# Designing an antibody Fv against acyl carrier protein

This site on acyl carrier protein mixes exposed hydrophobic side chains with acidic ones, across helices and their adjoining loops. The chemical problem for a binder is to cover the nonpolar surface without stripping water from carboxylates and leaving them unpaired.

Target: MRPEELIAKVFGVDPHAVDDATSNTNLPEWDSLGHVTLIMEIESTYGVSLSAEDALAMTDVGSIKRVLELRGARW

Starting Fv: VH: EVQLEESGPELVRPGTSVKISCKASGYTSKYEIVGWVKQRPGHGFEWIGDILPVIGIVTNNEKFRGKAILTADTSSSTAYMQLSSLTSEDSAVYFCARLLGHGFMEEYWGQGTSVTVSS VL: DIVLTQAAFSNPVTLGASASISCRSSKSLQSGYRRPRYYWYLQKPGQSPQLLIYQGTKRNSGAPDRFSGSGSGTDFTLRISRVEAEDVGVYYCAQSHPGDYTFGGGTKLEIK

This is the structural model for those sequences.
Amino acid sequence: MRPEELIAKVFGVDPHAVDDATSNTNLPEWDSLGHVTLIMEIESTYGVSLSAEDALAMTDVGSIKRVLELRGARW
Amino acid sequence: EVQLEESGPELVRPGTSVKISCKASGYTSKYEIVGWVKQRPGHGFEWIGDILPVIGIVTNNEKFRGKAILTADTSSSTAYMQLSSLTSEDSAVYFCARLLGHGFMEEYWGQGTSVTVSS
Amino acid sequence: DIVLTQAAFSNPVTLGASASISCRSSKSLQSGYRRPRYYWYLQKPGQSPQLLIYQGTKRNSGAPDRFSGSGSGTDFTLRISRVEAEDVGVYYCAQSHPGDYTFGGGTKLEIK
């Protein structure tokens, strides 16, 4: 599953409207509960364990992809 | 078992500020959300806002924008809410609630902090 | 703003009987999320609220199995199959839609 599809599913938005610049500052659905849900879904979907620093860095789709690549995830 | 301890009751004058603390005795995680809620007799519960202490994301109820400032110190497992420009409308019991998620909904509430604003 | 409306009990509830508490939302609460964002709380006299039901139907680890949640969309219900004296208090439904977390007005349960 591509990160864009996962993010769209978590936040209930159109996956075609999600790109690397989609962020917690430009997507209102990306609130505190949404962010925690996203972290848990990422760990489950990609089989990775995210550190607190990873979670802090994951503020947009582009940064999520970079963290996933560093943790060896594929999509 | 996780225990949340809020700071003690406050009796304060109008126009001042107060800072309420909410400390967890136990493990905290990247999944933690700390929410703040106001309860007045006859008015039910009002959500003030919440914070992710690890990443620093704050979400405020628009009604409390400018009234309540949420912060956290992860090294002490303590969240804070500062209320400014106090009026009698701010007299209430304020609760913190902490969600500690690992695929389960683990929700813990502080005992409440009574704030009384009197002239 | 999402308004949650709770009905009051007409009379105190009989010990050992079943009781149902309804909550109606001004908007459908199921839109777009994998995990439903509905909750039921009990506030016993002089205590903090305690979570009974989350995700509409799942019991919190401390909630007795006689509590069950049901419903979807705009209407949901908390059922207590055998009311006990310790169940006295005010029950609140709640929802956590982004930016608009709201609580129902509460339903007081009294035992006659």
């Amino acid at each position: 599953m591509r990160p864009e599809e996962l993010i769209a599913k978590v936040f209930g938005v159109d996956p075609h409207a999600v790109d690397d610049a989609t962020s917690n500052t430009n997507l209102p659905e990306w609130d505190s509960l949404g962010h925690v849900t996203l972290i848990m879904e990422i760990e489950s979907t990609y089989g990775v364990s995210l550190s607190a620093e990873d979670a802090l860095a994951m503020t947009d789709v582009g940064s999520i992809k970079r963290v996933l690549e560093l943790r060896g995830a594929r999509w | 078992e996780v225990q949340l301890e809020e700071s003690g009751p406050e009796l304060v004058r109008p126009g001042t500020s107060v800072k309420i603390s909410c400390k967890a005795s136990g493990y905290t995680s990247k999944y933690e959300i700390v929410g703040w809620v106001k309860q007045r007799p006859g008015h039910g519960f009002e959500w003030i806002g919440d914070i992710l202490p690890v990443i620093g994301i704050v979400t405020n109820n628009e009604k409390f924008r400018g009234k309540a400032i949420l912060t956290a110190d992860t090294s002490s497992s303590t969240a804070y809410m500062q209320l400014s420009s106090l009026t009698s409308e701010d007299s209430a019991v304020y609760f913190c609630a902490r969600l500690l998620g690992h695929g389960f909904m683990e929700e813990y509430w502080g005992q409440g902090t009574s704030v009384t604003v009197s002239s | 703003d999402i308004v949650l409306t709770q009905a009051a009990f007409s009379n105190p509830v009989t010990l050992g009987a079943s009781a149902s508490i309804s909550c109606r939302s001004s908007k459908s609460l199921q839109s777009g999320y994998r995990r439903p964002r509905y909750y039921w709380y009990l506030q016993k006299p002089g205590q903090s609220p305690q979570l009974l039901i989350y995700q509409g139907t799942k019991r919190n680890s401390g909630a007795p199995d006689r509590f069950s949640g049901s419903g979807s969309g705009t209407d949901f219900t908390l059922r207590i199959s055998r009311v006990e004296a310790e169940d006295v208090g005010v029950y609140y439904c709640a929802q956590s839609h982004p930016g608009d977390y709201t609580f129902g007005g509460g339903t007081k349960l009294e035992i006659k």

The structures and the effects of all substitutions were computed, not measured. Numbering is sequential along each chain. Binder residues are marked VH or VL, and unmarked residues are the target's. Each round was compared with the reference, the best design up to then.

## VH CDR1 at E43 and VH CDR2 at S32

Round 1 combined VH Y31W with VL P98H. The tyrosine had lain against V36, I39 and M40 and hydrogen-bonded to E43, while the proline rested on E29 and D31. Grafting the pair onto the reference loosened its predicted grip. The tryptophan kept the E43 bond, but the histidine found no steady partner and the pose shifted. Either the added bulk or the lost proline contacts could have been responsible.

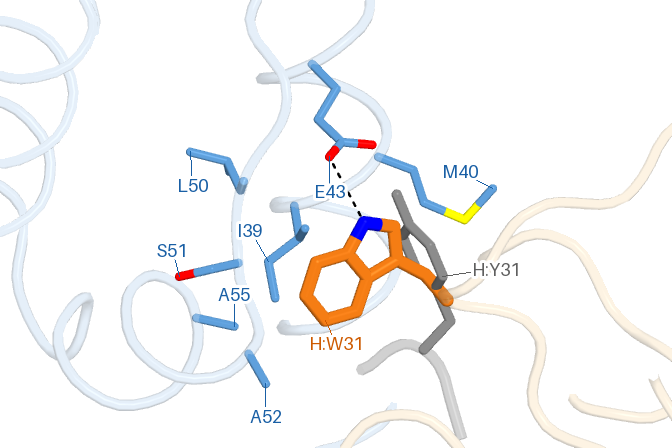
VH Y31W near I39, M40 and E43, with the old side chain gray, the new one orange and target residues blue. In every panel, a dashed line is a polar contact in that particular model; the discussion ignores those that don't recur across predictions.

Round 2 paired VH I57S, at a residue touching H35, with VL Y33K, at one grazing V10. Together they appeared to disfavor modelled binding. The serine only brushed S32 and the lysine K9, so the lost cover over H35 was a plausible cost.

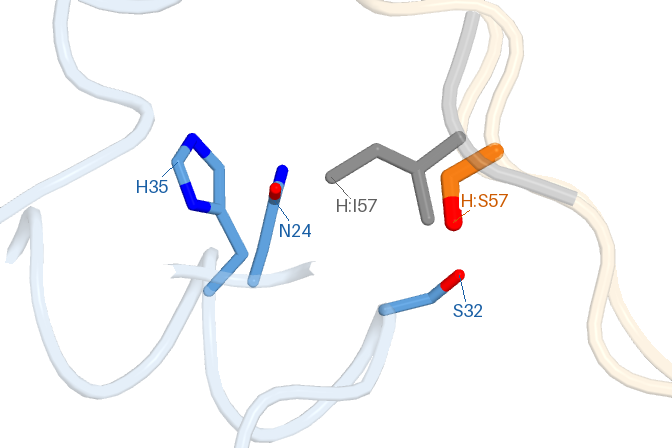
VH I57S beside N24, S32 and H35.

Round 3 made VH Y31R, at the tyrosine bonded to E43, and VH T59R, at a threonine hydrogen-bonded to S32. The change was predicted to hurt binding. VH R31 formed a salt bridge with E43 as VH K30 lost its own, and VH R59 lay against D31 without the S32 bond. The extra charge seemed to buy little.

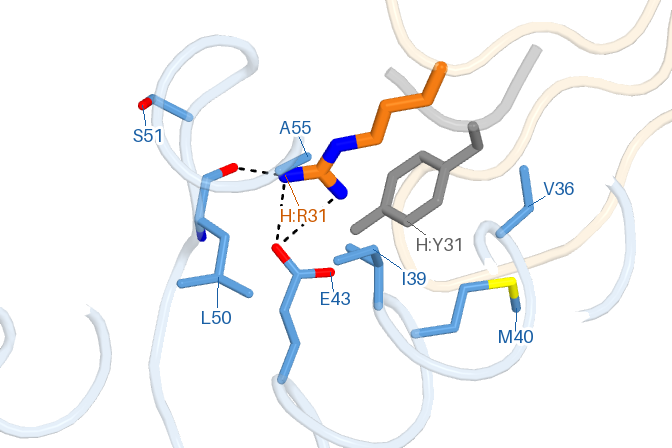
VH Y31R with I39, E43 and L50.

## VL CDR1 and the acids E41 and D31

Round 4 tried VH V34I, at a position without steady target contact, and VL R34G, which removed an arginine paired with E41 but close to the like-charged K9. With both installed, the Fv was expected to be an equivalent binder. Neither new residue engaged the target. Relief of repulsion may have offset the lost attraction.

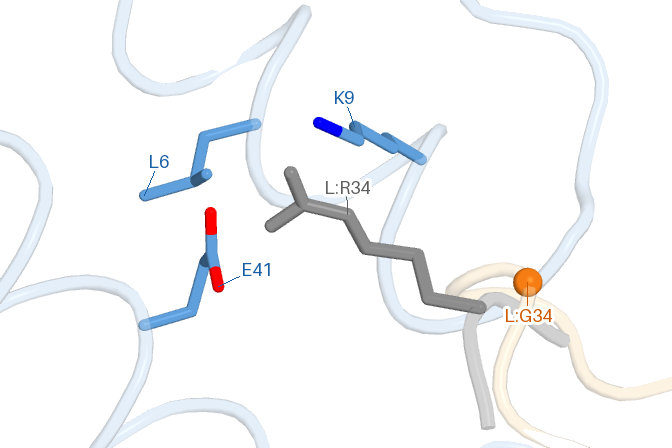
VL R34G near K9 and E41.

Round 5 again replaced the tyrosine at E43 through VH Y31R, now with VL Y39F at a residue skimming L33. Predicted recognition was about equal to that of the reference. The arginine once more took over the E43 salt bridge, and the phenylalanine still skimmed L33. This cast suspicion on VH T59R in round 3, without isolating it.

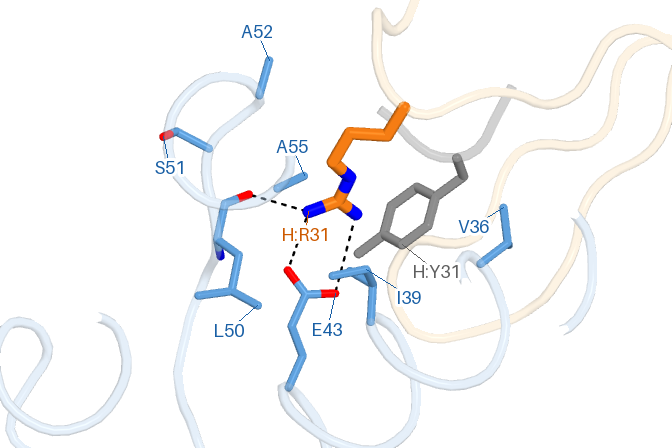
VH Y31R among E43, L50 and A55.

Round 6 brought VH D50S and VL R37F. The aspartate had hydrogen-bonded to S32, and the arginine had paired with D31 while leaning on L33. These substitutions impaired computed binding. The serine preserved the S32 bond, but the phenylalanine made no lasting contact, and VL R35 lost its bridge to E41. Leaving those acids with fewer partners was the likely cost.

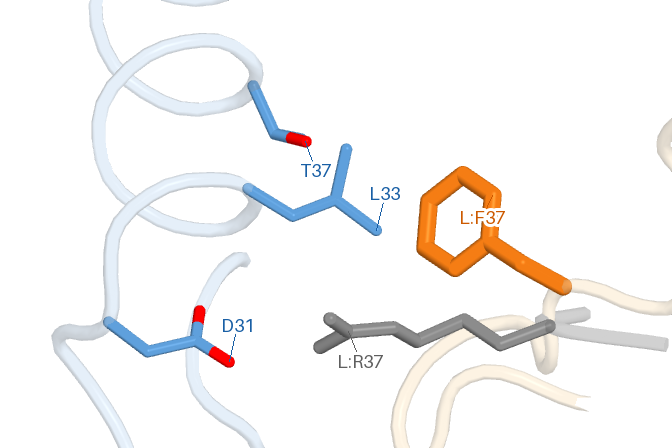
VL R37F beside D31, L33 and T37.

Round 7 shortened the side chain on H35 through VH I57V and the one skimming L33 through VL Y39A. Grafting them onto the reference weakened its predicted hold. The valine made a backbone hydrogen bond to S32, the alanine had no steady contact, and both VL salt bridges to E41 disappeared. An aromatic ring at VL 39 may have supported the loop.

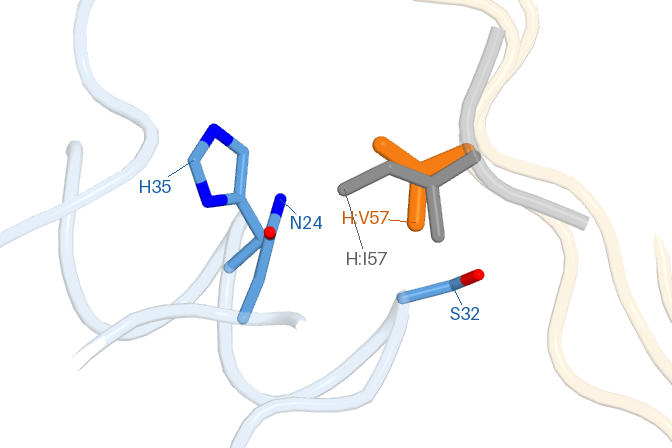
VH I57V with N24, S32 and H35.

## The nonpolar surfaces at A52, V36 and V10

Round 8 combined VH K30I and VH I55L. The lysine had bridged to E43 and bonded to the L50 backbone, and the isoleucine had covered H35, A55 and L56. Taken together, they appeared to favor modelled binding, and the variant became the reference. VH I30 settled on A52 and A55, while VH L55 kept its predecessor's partners. Nonpolar cover probably suited these alanines, though the credit could not be divided.

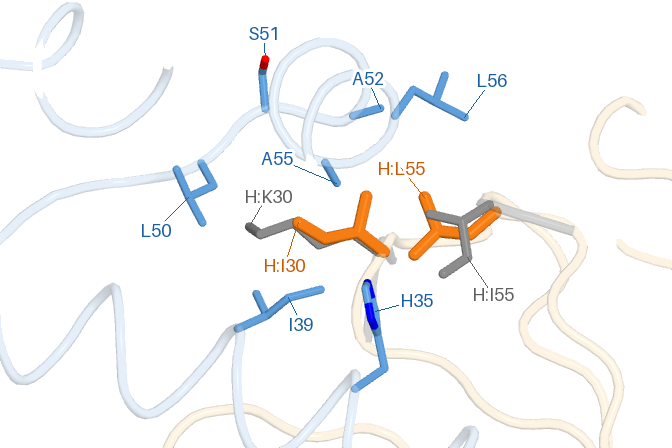
VH K30I and VH I55L around H35, A52, A55 and L56.

Round 9 made VH I30T, at that alanine contact, and VH I33K, at a residue nestled against S32, L33 and V36. The change was predicted to hurt binding severely. No reliable pose emerged, so new contacts could not be read. Burying a charge against L33 and V36 was a plausible cause, although the threonine may have contributed.

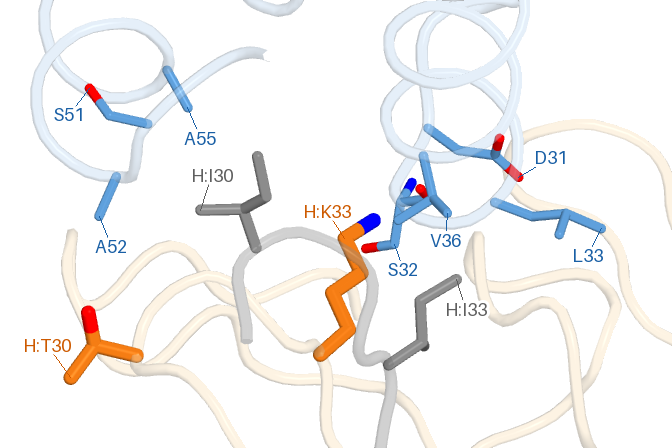
VH I33K and VH I30T laid onto the earlier design's pose, near L33, V36 and A52.

Round 10 paired VH L52I with VL R34I. The leucine had touched S32, H35 and V36, while the arginine by now only grazed K9. With both installed, the Fv was expected to be a superior binder, and it became the reference. VH I52 kept the same partners. VL I34 lay against K9, V10 and E41 and made a backbone-to-backbone hydrogen bond with K9, while VL Y33 gained F11 and G12. Closer seating of this loop probably helped.

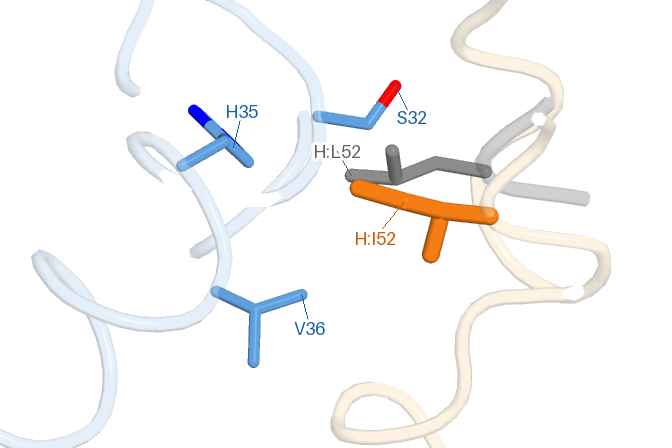
VH L52I against S32, H35 and V36.

Round 11 tried VH Y31K and VL R35I. The tyrosine had covered I39 and M40 and bonded to E43, and the arginine had touched T37 and paired with E41. Predicted recognition was poorer than in the reference. The lysine formed a salt bridge with E43, but the isoleucine could only rest against E41, and VL I34 lost its backbone bond to K9. The VL losses may have outweighed the new charge pair.

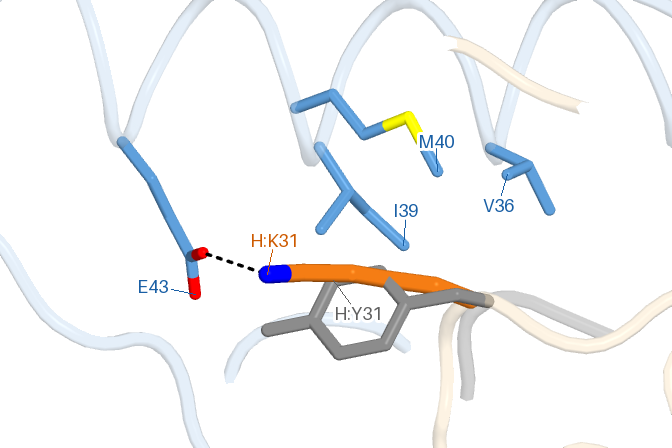
VH Y31K beside I39, M40 and E43.

## The surroundings of H35 and the flanking contacts

Round 12 introduced VH I52Y and VH T59Y. The isoleucine had sat on S32, H35 and V36, while the threonine touched D31 and bonded to both the side chain and backbone of S32. The pair impaired computed binding. Neither tyrosine retained contact with S32, and VH I57 left H35, suggesting that the rings crowded this region.

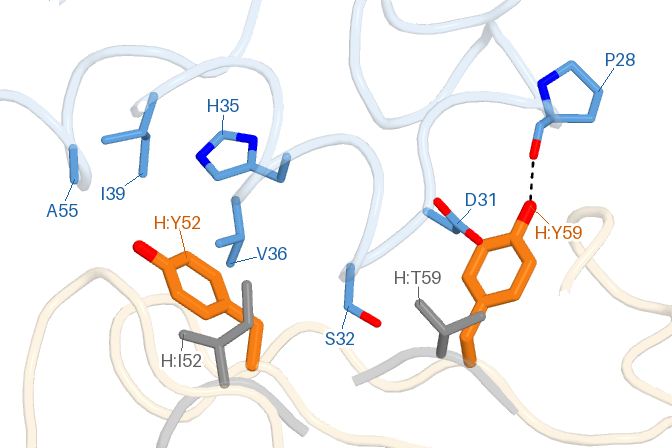
VH I52Y and VH T59Y around D31, S32, H35 and V36.

Round 13 made VH I30V, at a residue then touching I39 and A52, and VL Y33W, at the ring on F11 and G12. Grafting these onto the reference loosened its predicted grip. The valine met A52 and A55 but not I39, and the tryptophan moved to V10 and F11. These small exchanges did not clearly explain the result.

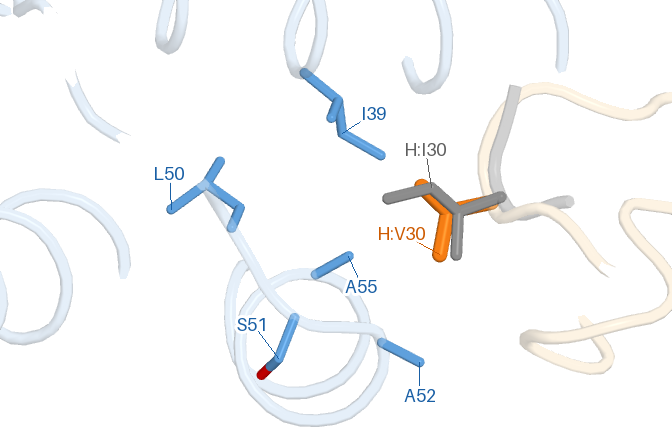
VH I30V near I39, A52 and A55.

Round 14 combined VH I57F, at the H35 contact, with VH H102R, at a residue brushing M40. Together they appeared to favor modelled binding, and both entered the reference. The phenylalanine spread across N24, W30, D31, S32 and H35, whereas the arginine only skirted M40 and E43. The broad ring was the likelier contributor, though it was never tested alone.

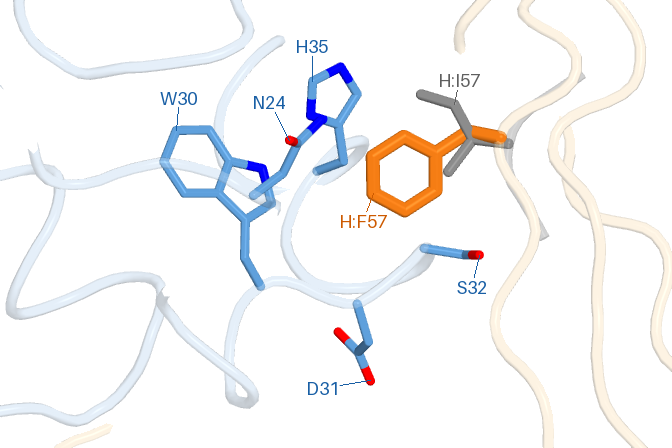
VH I57F among N24, W30, D31, S32 and H35.

Round 15 replaced that ring through VH F57L and added VL Y101W, at a tyrosine lightly touching D31 and L33. The change was predicted to hurt binding. The leucine retained H35 and bonded to S32 through its backbone but no longer reached N24, W30 or D31. The tryptophan had no steady partner. The smaller footprint plausibly explained the loss.

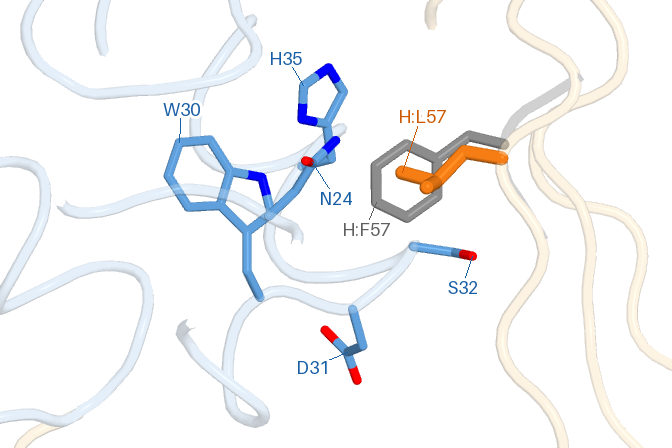
VH F57L with N24, W30, D31, S32 and H35.

## The whole interface

The best design came from round 14 and carried VH K30I, VH L52I, VH I55L, VH I57F, VH H102R and VL R34I. It was predicted to bind far better than the start, with a confidently modelled interface.

Final Fv: VH: EVQLEESGPELVRPGTSVKISCKASGYTSIYEIVGWVKQRPGHGFEWIGDIIPVLGFVTNNEKFRGKAILTADTSSSTAYMQLSSLTSEDSAVYFCARLLGRGFMEEYWGQGTSVTVSS VL: DIVLTQAAFSNPVTLGASASISCRSSKSLQSGYIRPRYYWYLQKPGQSPQLLIYQGTKRNSGAPDRFSGSGSGTDFTLRISRVEAEDVGVYYCAQSHPGDYTFGGGTKLEIK

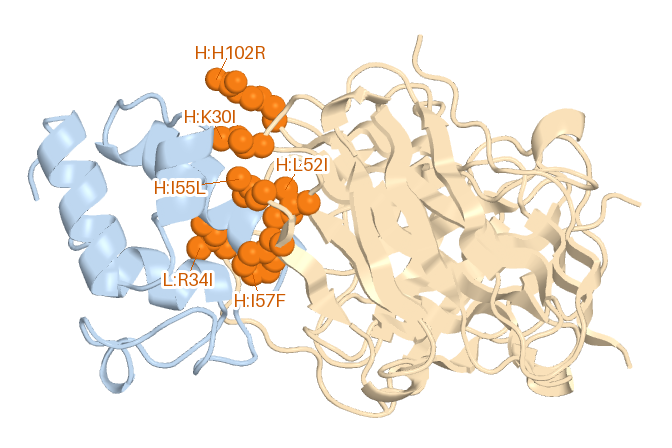
The final complex, with the target pale blue, the binder pale orange and side chains that differ from the start as orange spheres.

Because substitutions always came in pairs, preferences at single positions remain inferences. The predictions favored a nonpolar center: VH I33 and VH I52 around V36, VH I30 and VH L55 along the helix from A52 to L56, and aromatic VH F57 between W30 and H35. They also favored VL I34 beside K9 and V10, with VL Y33 over F11 and G12. The best design kept specific polar partners around these contacts, with VH D50 and VH T59 at S32, VH Y31 at E43, VL R35 at E41 and VL R37 at D31.

The predictions disfavored variants that shrank VH 57, put tyrosines at VH 52 and VH 59, or removed either of those two VL arginines, and none with a positive charge at VH 31 improved on its reference. Their strongest warning was against making the nonpolar pair at VH 30 and VH 33 polar or charged.